How could an antibody grip a surface where charged and polar side chains lay right beside greasy ones? Such a site asked for hydrogen bonds, charge pairing and close packing all at once. It belonged to a transcriptional regulator HTH-type FeoC domain-containing protein from Legionellaceae, and the binder was an antibody Fv. Structures were predicted, and every effect came from comparing computed interface scores, with nothing measured.

The target sequence was: MLLALRDFIQRHQVVSTEQLGREFRIALDALEPILAIWINKGSIRQAQDKKGCGTTCRSCRPQRIVYYEWCGE

The starting antibody was: VH: EVQLVESGGGLIQPGGSLRLSCAASGLTVSYYPMSWVRQAPGKGLEWVSVLFNDGNAYYAGSVKGRFTISRDNSKNTLYLQMNSLRAEDTAVYYCARRFSIAKLDVWGQGTTVTVSS VL: DIQMTQSPSSLSASVGDRVTITCRASQSISKFLNWYQQKPGKAPKLLIYAASKLQSGVPSRFSGSGSGTDFTLTISSLQPEDFATYYCQQGDIISDYTFGPGTKVDIK

Predicted complex (target, then binder):
């Protein structure tokens, strides 16, 4: 799972949480610890988005779309 | 060999509509975010739109509500539908592959849109 | 919304000169800045990504530096083929790829 997640993000460069959920058939809360490993290594980042969800993001549904980007070599 | 080839530009009157195409070879348009970038005569580069792999699209404020980005995976082609065209939409329109950090590593040669009476 | 500025807007230099172009973002974009070269009548070409990383096939005389709001593109020894306009572009905001206004480099 750990290497497969890295390789998938490296291949596609930018992926959404929906895309990850479909590919790996796993809930986002199970993916987050694995993503955190690669984020801490600097290979992946959670992408920045435009200001526009800041005041209502706490009330956003759990499956709101988040993007991850490849940052490694 | 990776190539992007834009087409569909031309002369159109204000208020008209035009659809641009970007045919890809050597890459699959559904695997990567794809972008449109334009350049008015004698001016700088202006980002227009991006279509992500998951089908979500984003637009520059100047074109939002008038332009629609889409793709046809069976034709390996990206599109830009441009409605309610204005004189300020006159530009060369490039398609480009978007990598991480908005790195645009592959560009087409562009297609020219002229909006004039 | 992130505004990008470039300095100078244009310059003239001789072959062999060291050329420095600056780019400034209105807010921190970390190191997520890209540089492009565009020759007249041609599509832009990626030179530098992530502030300092050289794109494959780009000559080593090109280099980039900076983070946060201030970034620099340097050409260590200007060549005749480097006559072009250079654009910076922020890549921090996923749905907004703002370009700088460009710096035109003319060769004397």
């Amino acid at each position: 799972m750990l290497l497969a997640l890295r390789d998938f993000i490296q291949r596609h460069q930018v992926v959404s949480t929906e895309q990850l959920g479909r590919e790996f058939r796993i809930a986002l809360d199970a993916l987050e610890p694995i993503l955190a490993i690669w984020i801490n290594k600097g290979s992946i980042r959670q992408a920045q988005d435009k200001k526009g969800c800041g005041t209502t993001c706490r009330s956003c549904r759990p499956q709101r779309i988040v993007y991850y980007e490849w940052c490694g070599e | 060999e990776v190539q992007l080839v834009e087409s569909g530009g031309g002369l159109i009157q204000p208020g008209g509509s035009l659809r641009l195409s970007c045919a890809a070879s050597g890459l699959t348009v559904s695997y990567y975010p794809m972008s449109w970038v334009r350049q008015a005569p004698g001016k700088g580069l202006e980002w227009v739109s991006v279509l992500f792999n998951d089908g979500n699209a984003y637009y520059a404020g100047s074109v939002k509500g008038r332009f629609t980005i889409s793709r046809d995976n069976s034709k390996n082609t990206l599109y830009l539908q441009m409605n309610s065209l204005r004189a300020e939409d006159t530009a060369v329109y490039y398609c480009a592959r978007r990598f991480s950090i908005a790195k645009l590593d592959v560009w087409g040669q562009g297609t020219t849109v002229t909006v004039s009476s | 919304d992130i505004q990008m500025t470039q300095s100078p807007s244009s310059l003239s230099a001789s072959v062999g000169d060291r050329v420095t172009i600056t780019c400034r973002a209105s807010q921190s974009i970390s190191k997520f800045l890209n540089w492009y070269q565009q020759k007249p009548g041609k599509a832009p070409k990626l030179l530098i990504y992530a502030a300092s990383k050289l794109q494959s096939g780009v000559p080593s005389r090109f280099s980039g530096s900076g983070s946060g709001t201030d970034f620099t593109l340097t050409i260590s020894s200007l060549q005749p083929e480097d006559f072009a306009t250079y654009y910076c572009q922020q890549g921090d905001i996923i749905s907004d790829y703002t370009f700088g206004p460009g710096t035109k480099v003319d060769i004397k």

Numbering ran sequentially along each chain, and residues without a heavy-chain or light-chain label belonged to the target. Each trial was compared with the baseline, the best design up to that point.

The first trial put tryptophan in place of heavy-chain Phe52, tyrosine in place of light-chain Phe32 and glycine in place of light-chain Lys53. The old residues had, respectively, packed against Val14 and Tyr67, leaned on Arg45, and formed a salt bridge with Glu73. The set was predicted to be deleterious. No reliable pose emerged, so crowding by tryptophan and loss of the charge pair remained only possibilities.

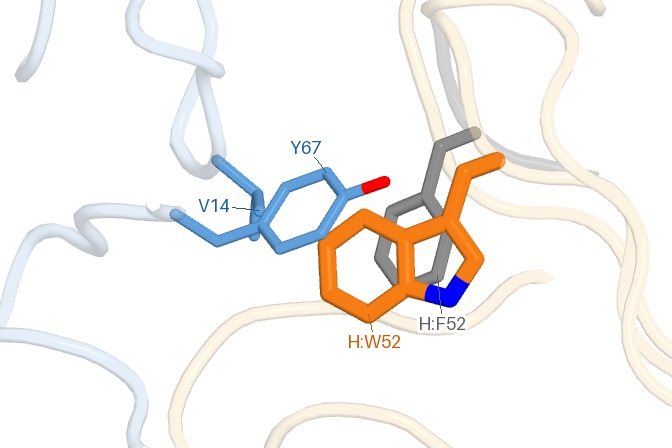
Tryptophan in place of heavy-chain Phe52 near Val14 and Tyr67, with the old side chain gray, the new one orange and target residues blue. The close-ups each come from a single predicted structure, whose polar contacts are dashed; the description keeps to bonds found in a majority of the models.

The second trial isolated tyrosine in place of light-chain Phe32, the CDR-L1 ring against Arg45. This was predicted to be neutral, and the baseline stood. Tyrosine packed on the same arginine, suggesting that the added hydroxyl mattered little.

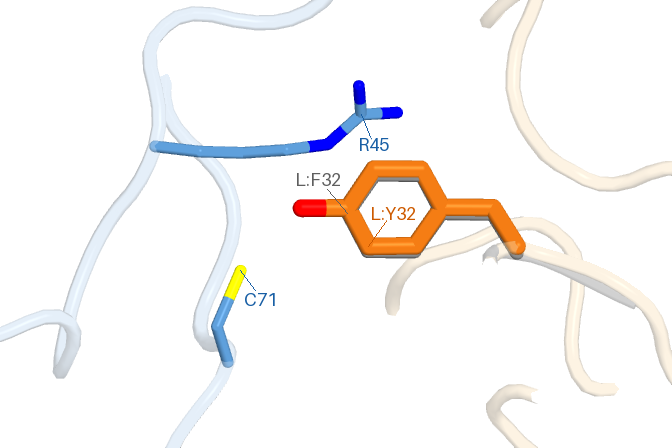
Tyrosine in place of light-chain Phe32, with Arg45 and Cys71.

Next came valine in place of light-chain Ile93, which rested on Asp49 and Lys50 from CDR-L3. Predicted binding was about unchanged, and isoleucine stayed. Valine reached only Lys50, and light-chain Asp96 lost its packing on that lysine, so these contacts appeared to contribute little.

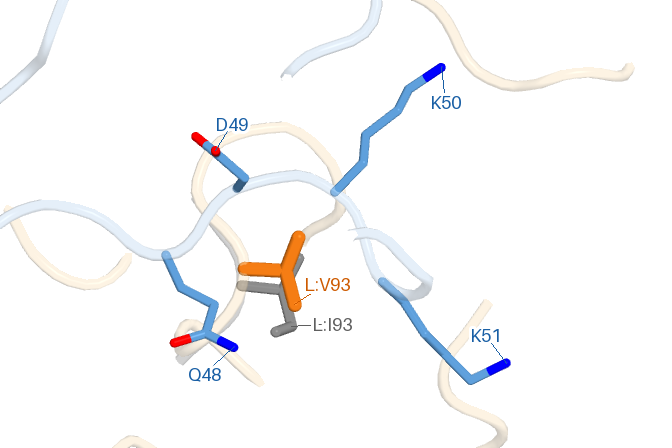
Valine in place of light-chain Ile93, with Gln48, Asp49, Lys50 and Lys51.

The fourth trial combined tyrosine in place of heavy-chain Asn56, valine in place of heavy-chain Phe99 and tryptophan in place of light-chain Ile94. The asparagine had hydrogen-bonded to Tyr67, and the phenylalanine had packed on Gln13. The isoleucine had touched Ala47, Asp49 and Tyr67 while pairing backbones with Gln48. The result was a predicted loss. The complex could not be modelled with confidence, and no single substitution could be blamed.

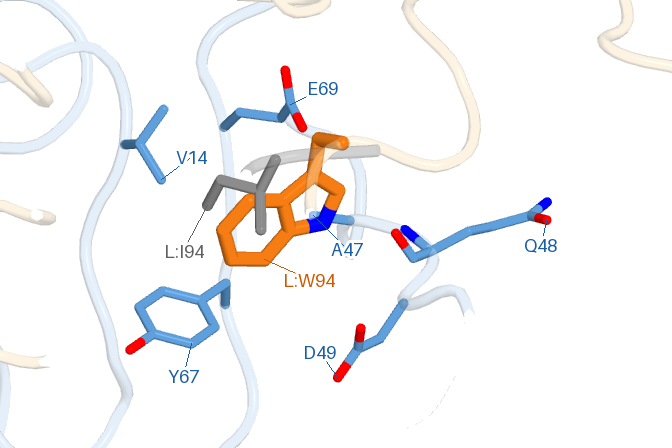
Tryptophan in place of light-chain Ile94, with Val14, Ala47, Gln48, Asp49, Tyr67 and Glu69.

The fifth trial introduced phenylalanine in place of heavy-chain Tyr32, isoleucine in place of heavy-chain Asn56 and glutamate in place of light-chain Asp92. The tyrosine had grazed Arg11 and His12, and the asparagine had bonded to Tyr67. The aspartate had packed on Gln48 and held Arg45 by a salt bridge and a backbone hydrogen bond. Together they were expected to reduce affinity. The pose was uncertain, although isoleucine could not have supplied the asparagine's side-chain bond.

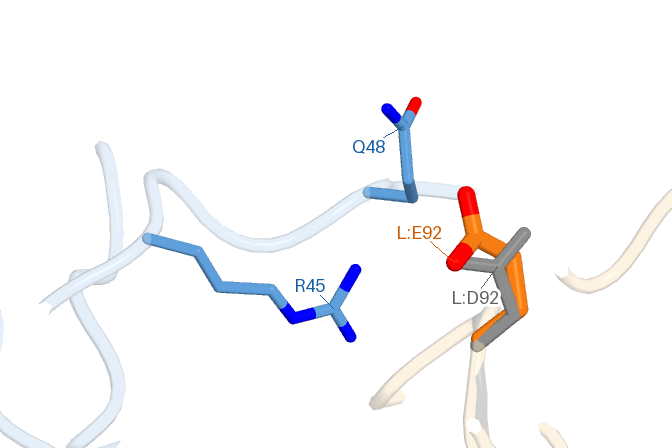
Glutamate in place of light-chain Asp92 near Arg45 and Gln48, with the variant laid onto the earlier design's pose.

The sixth trial placed serine alone in place of light-chain Asp92, the salt-bridge partner of Arg45. This was predicted to diminish binding sharply. No dependable pose was found, but a short, uncharged side chain could not balance the arginine, which suggested that the charge pair was an anchor.

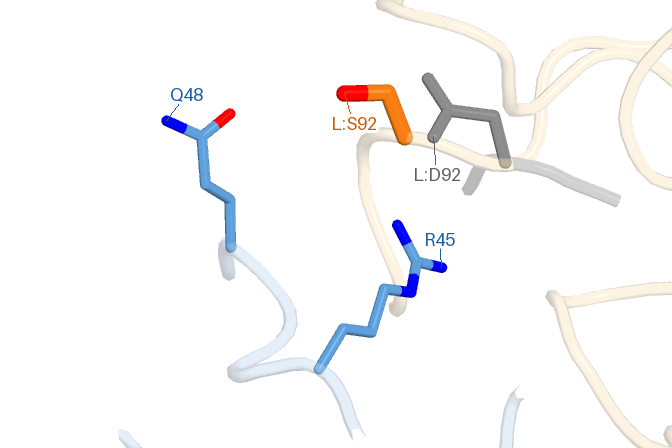
Serine in place of light-chain Asp92, with Arg45 and Gln48.

In CDR-H3, the seventh trial put leucine in place of heavy-chain Ile101, which had hydrogen-bonded to Glu69 through its backbone. This was expected to enhance affinity, and it became the baseline. Leucine kept the bond and packed on Arg45 and Glu69, while light-chain Ile94 gained contact with Val14. Moving the branch one carbon outward probably let it reach the hydrocarbon stems of those charged residues.

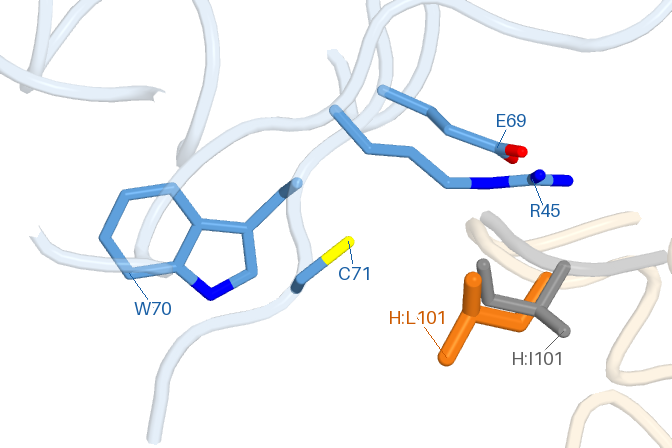
Leucine in place of heavy-chain Ile101, with Arg45, Glu69, Trp70 and Cys71.

Then came threonine in place of light-chain Ile94, which now packed on Val14, Ala47 and Tyr67 and paired backbones with Gln48. The variant was inferior by the score. Threonine kept the pairing and added a hydrogen bond to the Gln48 backbone, but packed only on Ala47. Heavy-chain Leu101 also slipped off the side of Glu69, and light-chain Asp92 lost its backbone bond to Arg45. A new polar bond apparently could not repay the lost hydrophobic cover.

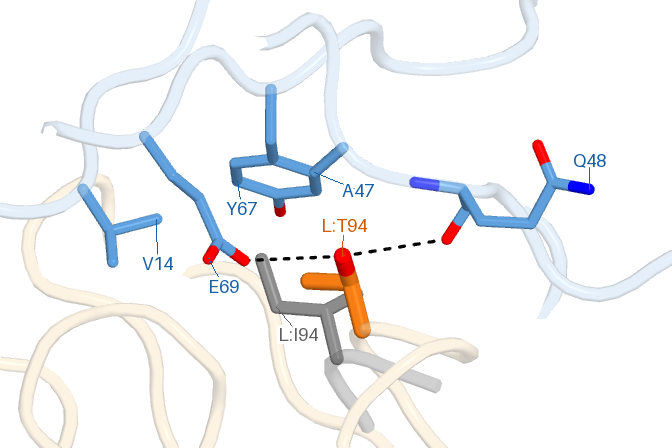
Threonine in place of light-chain Ile94, with Val14, Ala47, Gln48, Tyr67 and Glu69.

The ninth trial used aspartate in place of heavy-chain Tyr31, glutamine in place of heavy-chain Tyr32 and proline in place of heavy-chain Ser100. The first tyrosine had packed on His12 and bonded to it through the backbone, the second had brushed Arg11 and Gln13, and the serine had packed on and bonded to Gln13 and Trp70. The combination was predicted to be deleterious. Both CDR-H1 replacements largely let go, and proline, lacking a hydroxyl or backbone NH, only packed on Gln13, Glu69 and Trp70. The salt bridge from light-chain Lys53 to Glu73 also vanished, so the cost may have been shared.

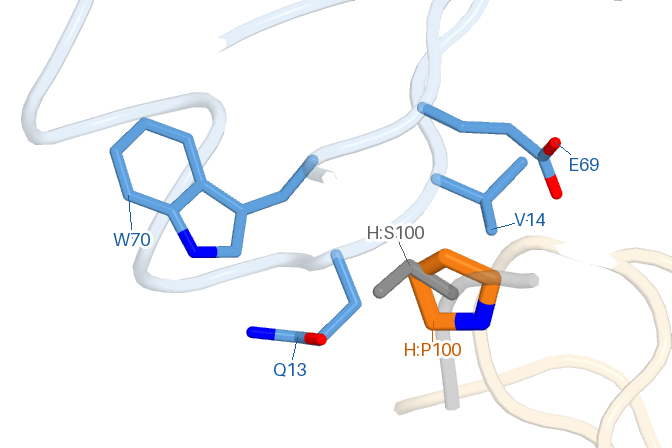
Proline in place of heavy-chain Ser100, with Gln13, Val14, Glu69 and Trp70.

The tenth trial brought phenylalanine in place of heavy-chain Tyr58, leucine in place of heavy-chain Phe99 and tyrosine in place of light-chain Phe32. The originals had skimmed Tyr67, packed on Gln13 and packed on Arg45, respectively. This was a predicted gain, and all three were carried forward. Each kept the same partner, so the contacts offered no explanation. The light-chain substitution had been neutral earlier, hinting at the heavy-chain pair without singling out either.

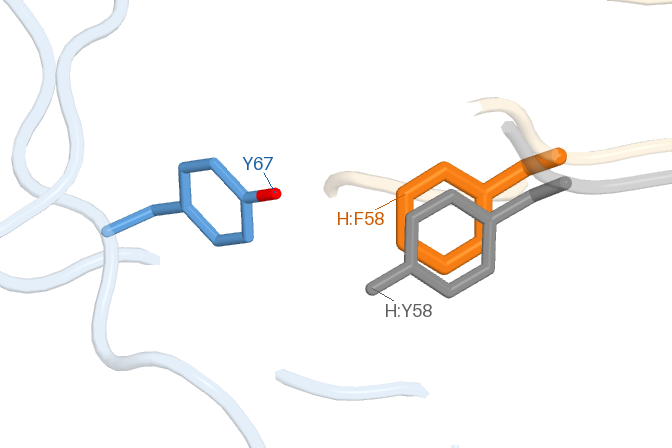
Phenylalanine in place of heavy-chain Tyr58, with Tyr67.

The eleventh trial put phenylalanine in place of heavy-chain Leu104, a CDR-H3 residue with no lasting target contact. It was predicted to diminish binding. The ring made no steady contact either, but heavy-chain Leu101 lost Arg45 and light-chain Ile94 lost Val14, perhaps because the loops shifted.

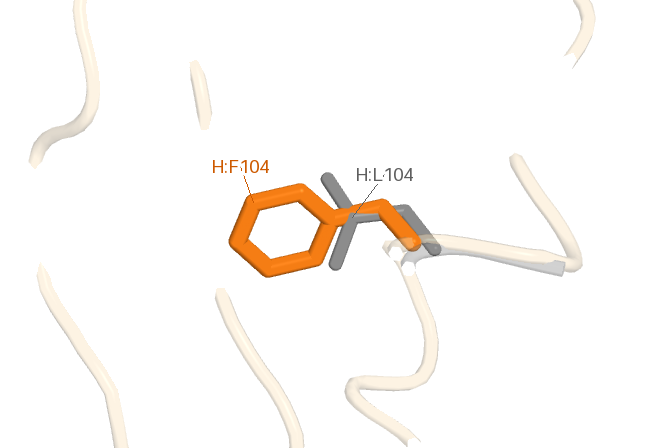
Phenylalanine in place of heavy-chain Leu104, with no target residue close enough to draw.

The twelfth trial joined tyrosine in place of heavy-chain Leu99, glutamine in place of heavy-chain Ser100 and tyrosine in place of light-chain Asp92. These positions had engaged Gln13, Gln13 and Trp70, and Arg45 and Gln48, respectively. A large predicted loss followed. Both heavy-chain replacements still met Gln13, but the Trp70 contacts and the Arg45 salt bridge disappeared, and heavy-chain Leu101 lost its Arg45 packing and its bond to Glu69. Light-chain Tyr32 gained a hydrogen bond to Arg45, yet heavy-chain Arg98 now sat near that like charge. Removing the aspartate was a plausible contributor, given the sixth trial.

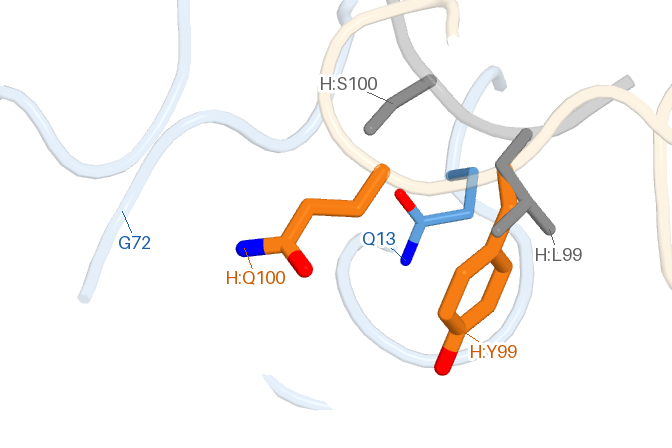
Glutamine in place of heavy-chain Ser100 and tyrosine in place of heavy-chain Leu99 near Gln13 and Gly72, with the old binder laid onto the new pose.

The thirteenth trial tested arginine in place of heavy-chain Ser100, the neighbor of Gln13 and Trp70. It was expected to reduce affinity. Arginine kept the backbone bond to Gln13, packed on Trp70 and Cys71, and bonded to the Gly72 backbone, while light-chain Ile94 lost Val14. Accommodating the long side chain may have disturbed the fit elsewhere.

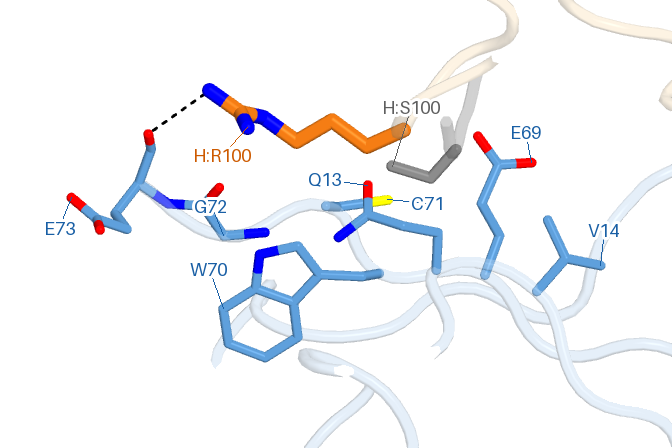
Arginine in place of heavy-chain Ser100, with Gln13, Val14, Glu69, Trp70, Cys71, Gly72 and Glu73.

The fourteenth trial set phenylalanine in place of heavy-chain Tyr31, glutamine in place of heavy-chain Leu99 and serine in place of heavy-chain Leu101. The old side chains had packed on His12, on Gln13, and on Arg45 and Cys71, respectively. The design was far inferior by the score. The first two positions kept their contacts, whereas serine retained only the backbone bond to Glu69, and packing by heavy-chain Ser100 and light-chain Ile94 thinned. Losing the bulk of heavy-chain Leu101 was a likely cause, though it was not isolated.

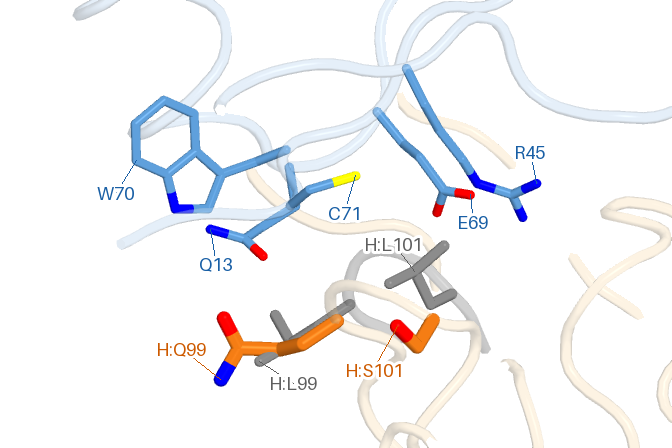
Serine in place of heavy-chain Leu101 and glutamine in place of heavy-chain Leu99, with Gln13, Arg45, Glu69, Trp70 and Cys71.

The fifteenth trial put glycine in place of heavy-chain Ser100, with its bonds and packing to Gln13 and Trp70. This was predicted to boost binding and became the baseline. Glycine kept only the backbone bond to Gln13, while light-chain Gly91 regained a backbone bond to Arg45. Less bulk or more backbone freedom probably helped the loop settle, consistent with the losses in every variant carrying a larger residue here.

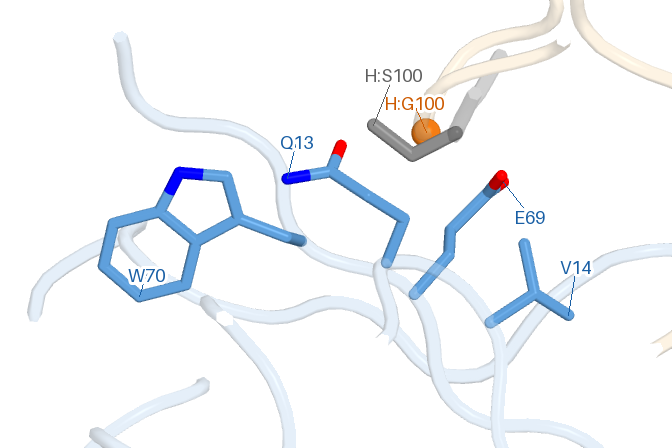
Glycine in place of heavy-chain Ser100, with Gln13, Val14, Glu69 and Trp70.

The sixteenth trial revisited phenylalanine in place of heavy-chain Leu104, which still lacked a steady target contact. It was predicted to be neutral and was not kept. The ring again stayed off the target, while heavy-chain Arg98 gained packing on Val14 and heavy-chain Leu101 lost its packing on Glu69. Its indirect effect seemed to depend on the surrounding loop.

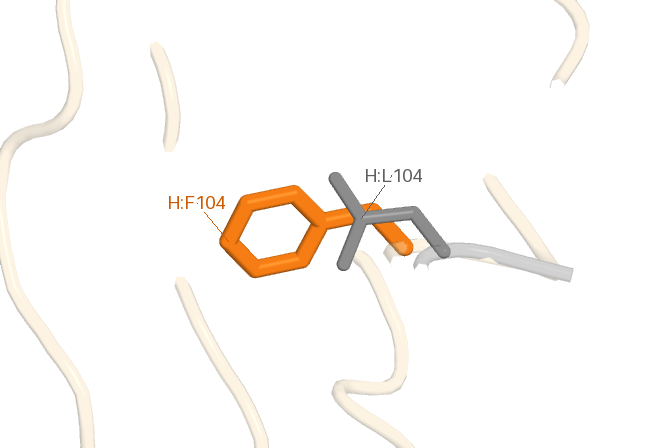
Phenylalanine in place of heavy-chain Leu104 in the Gly100 background, with no target residue near enough to show.

The best design was therefore that of the fifteenth trial, carrying heavy-chain Phe58, Leu99, Gly100 and Leu101 and light-chain Tyr32. It was far superior to the start by the score, with a moderately confident predicted interface.

Its sequence was: VH: EVQLVESGGGLIQPGGSLRLSCAASGLTVSYYPMSWVRQAPGKGLEWVSVLFNDGNAFYAGSVKGRFTISRDNSKNTLYLQMNSLRAEDTAVYYCARRLGLAKLDVWGQGTTVTVSS VL: DIQMTQSPSSLSASVGDRVTITCRASQSISKYLNWYQQKPGKAPKLLIYAASKLQSGVPSRFSGSGSGTDFTLTISSLQPEDFATYYCQQGDIISDYTFGPGTKVDIK

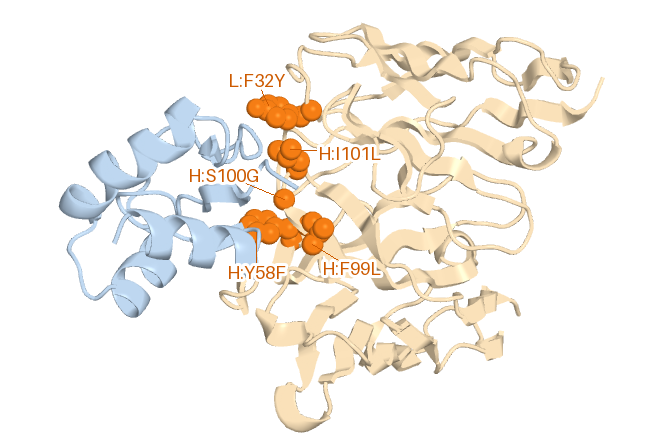
The final complex, with the target pale blue, the binder pale orange and side chains that differed from the start as orange spheres.

What, then, did this target want? The predictions favored aspartate at light-chain 92 facing Arg45, leucine at heavy-chain 101 against Arg45, Glu69 and Cys71, and hydrophobic isoleucine at light-chain 94 over Ala47 and Tyr67. They favored glycine at heavy-chain 100, where a backbone bond to Gln13 sufficed, and accepted either phenylalanine or tyrosine at light-chain 32. The salt bridge from heavy-chain Arg98 to Glu69 and the hydrogen bonds from heavy-chain Asp54 and Asn56 to Tyr67 persisted, though none was tested alone. The things to avoid, by these predictions, were removing the charge opposite Arg45, trading hydrophobic packing for small polar side chains, and adding bulk at heavy-chain 100.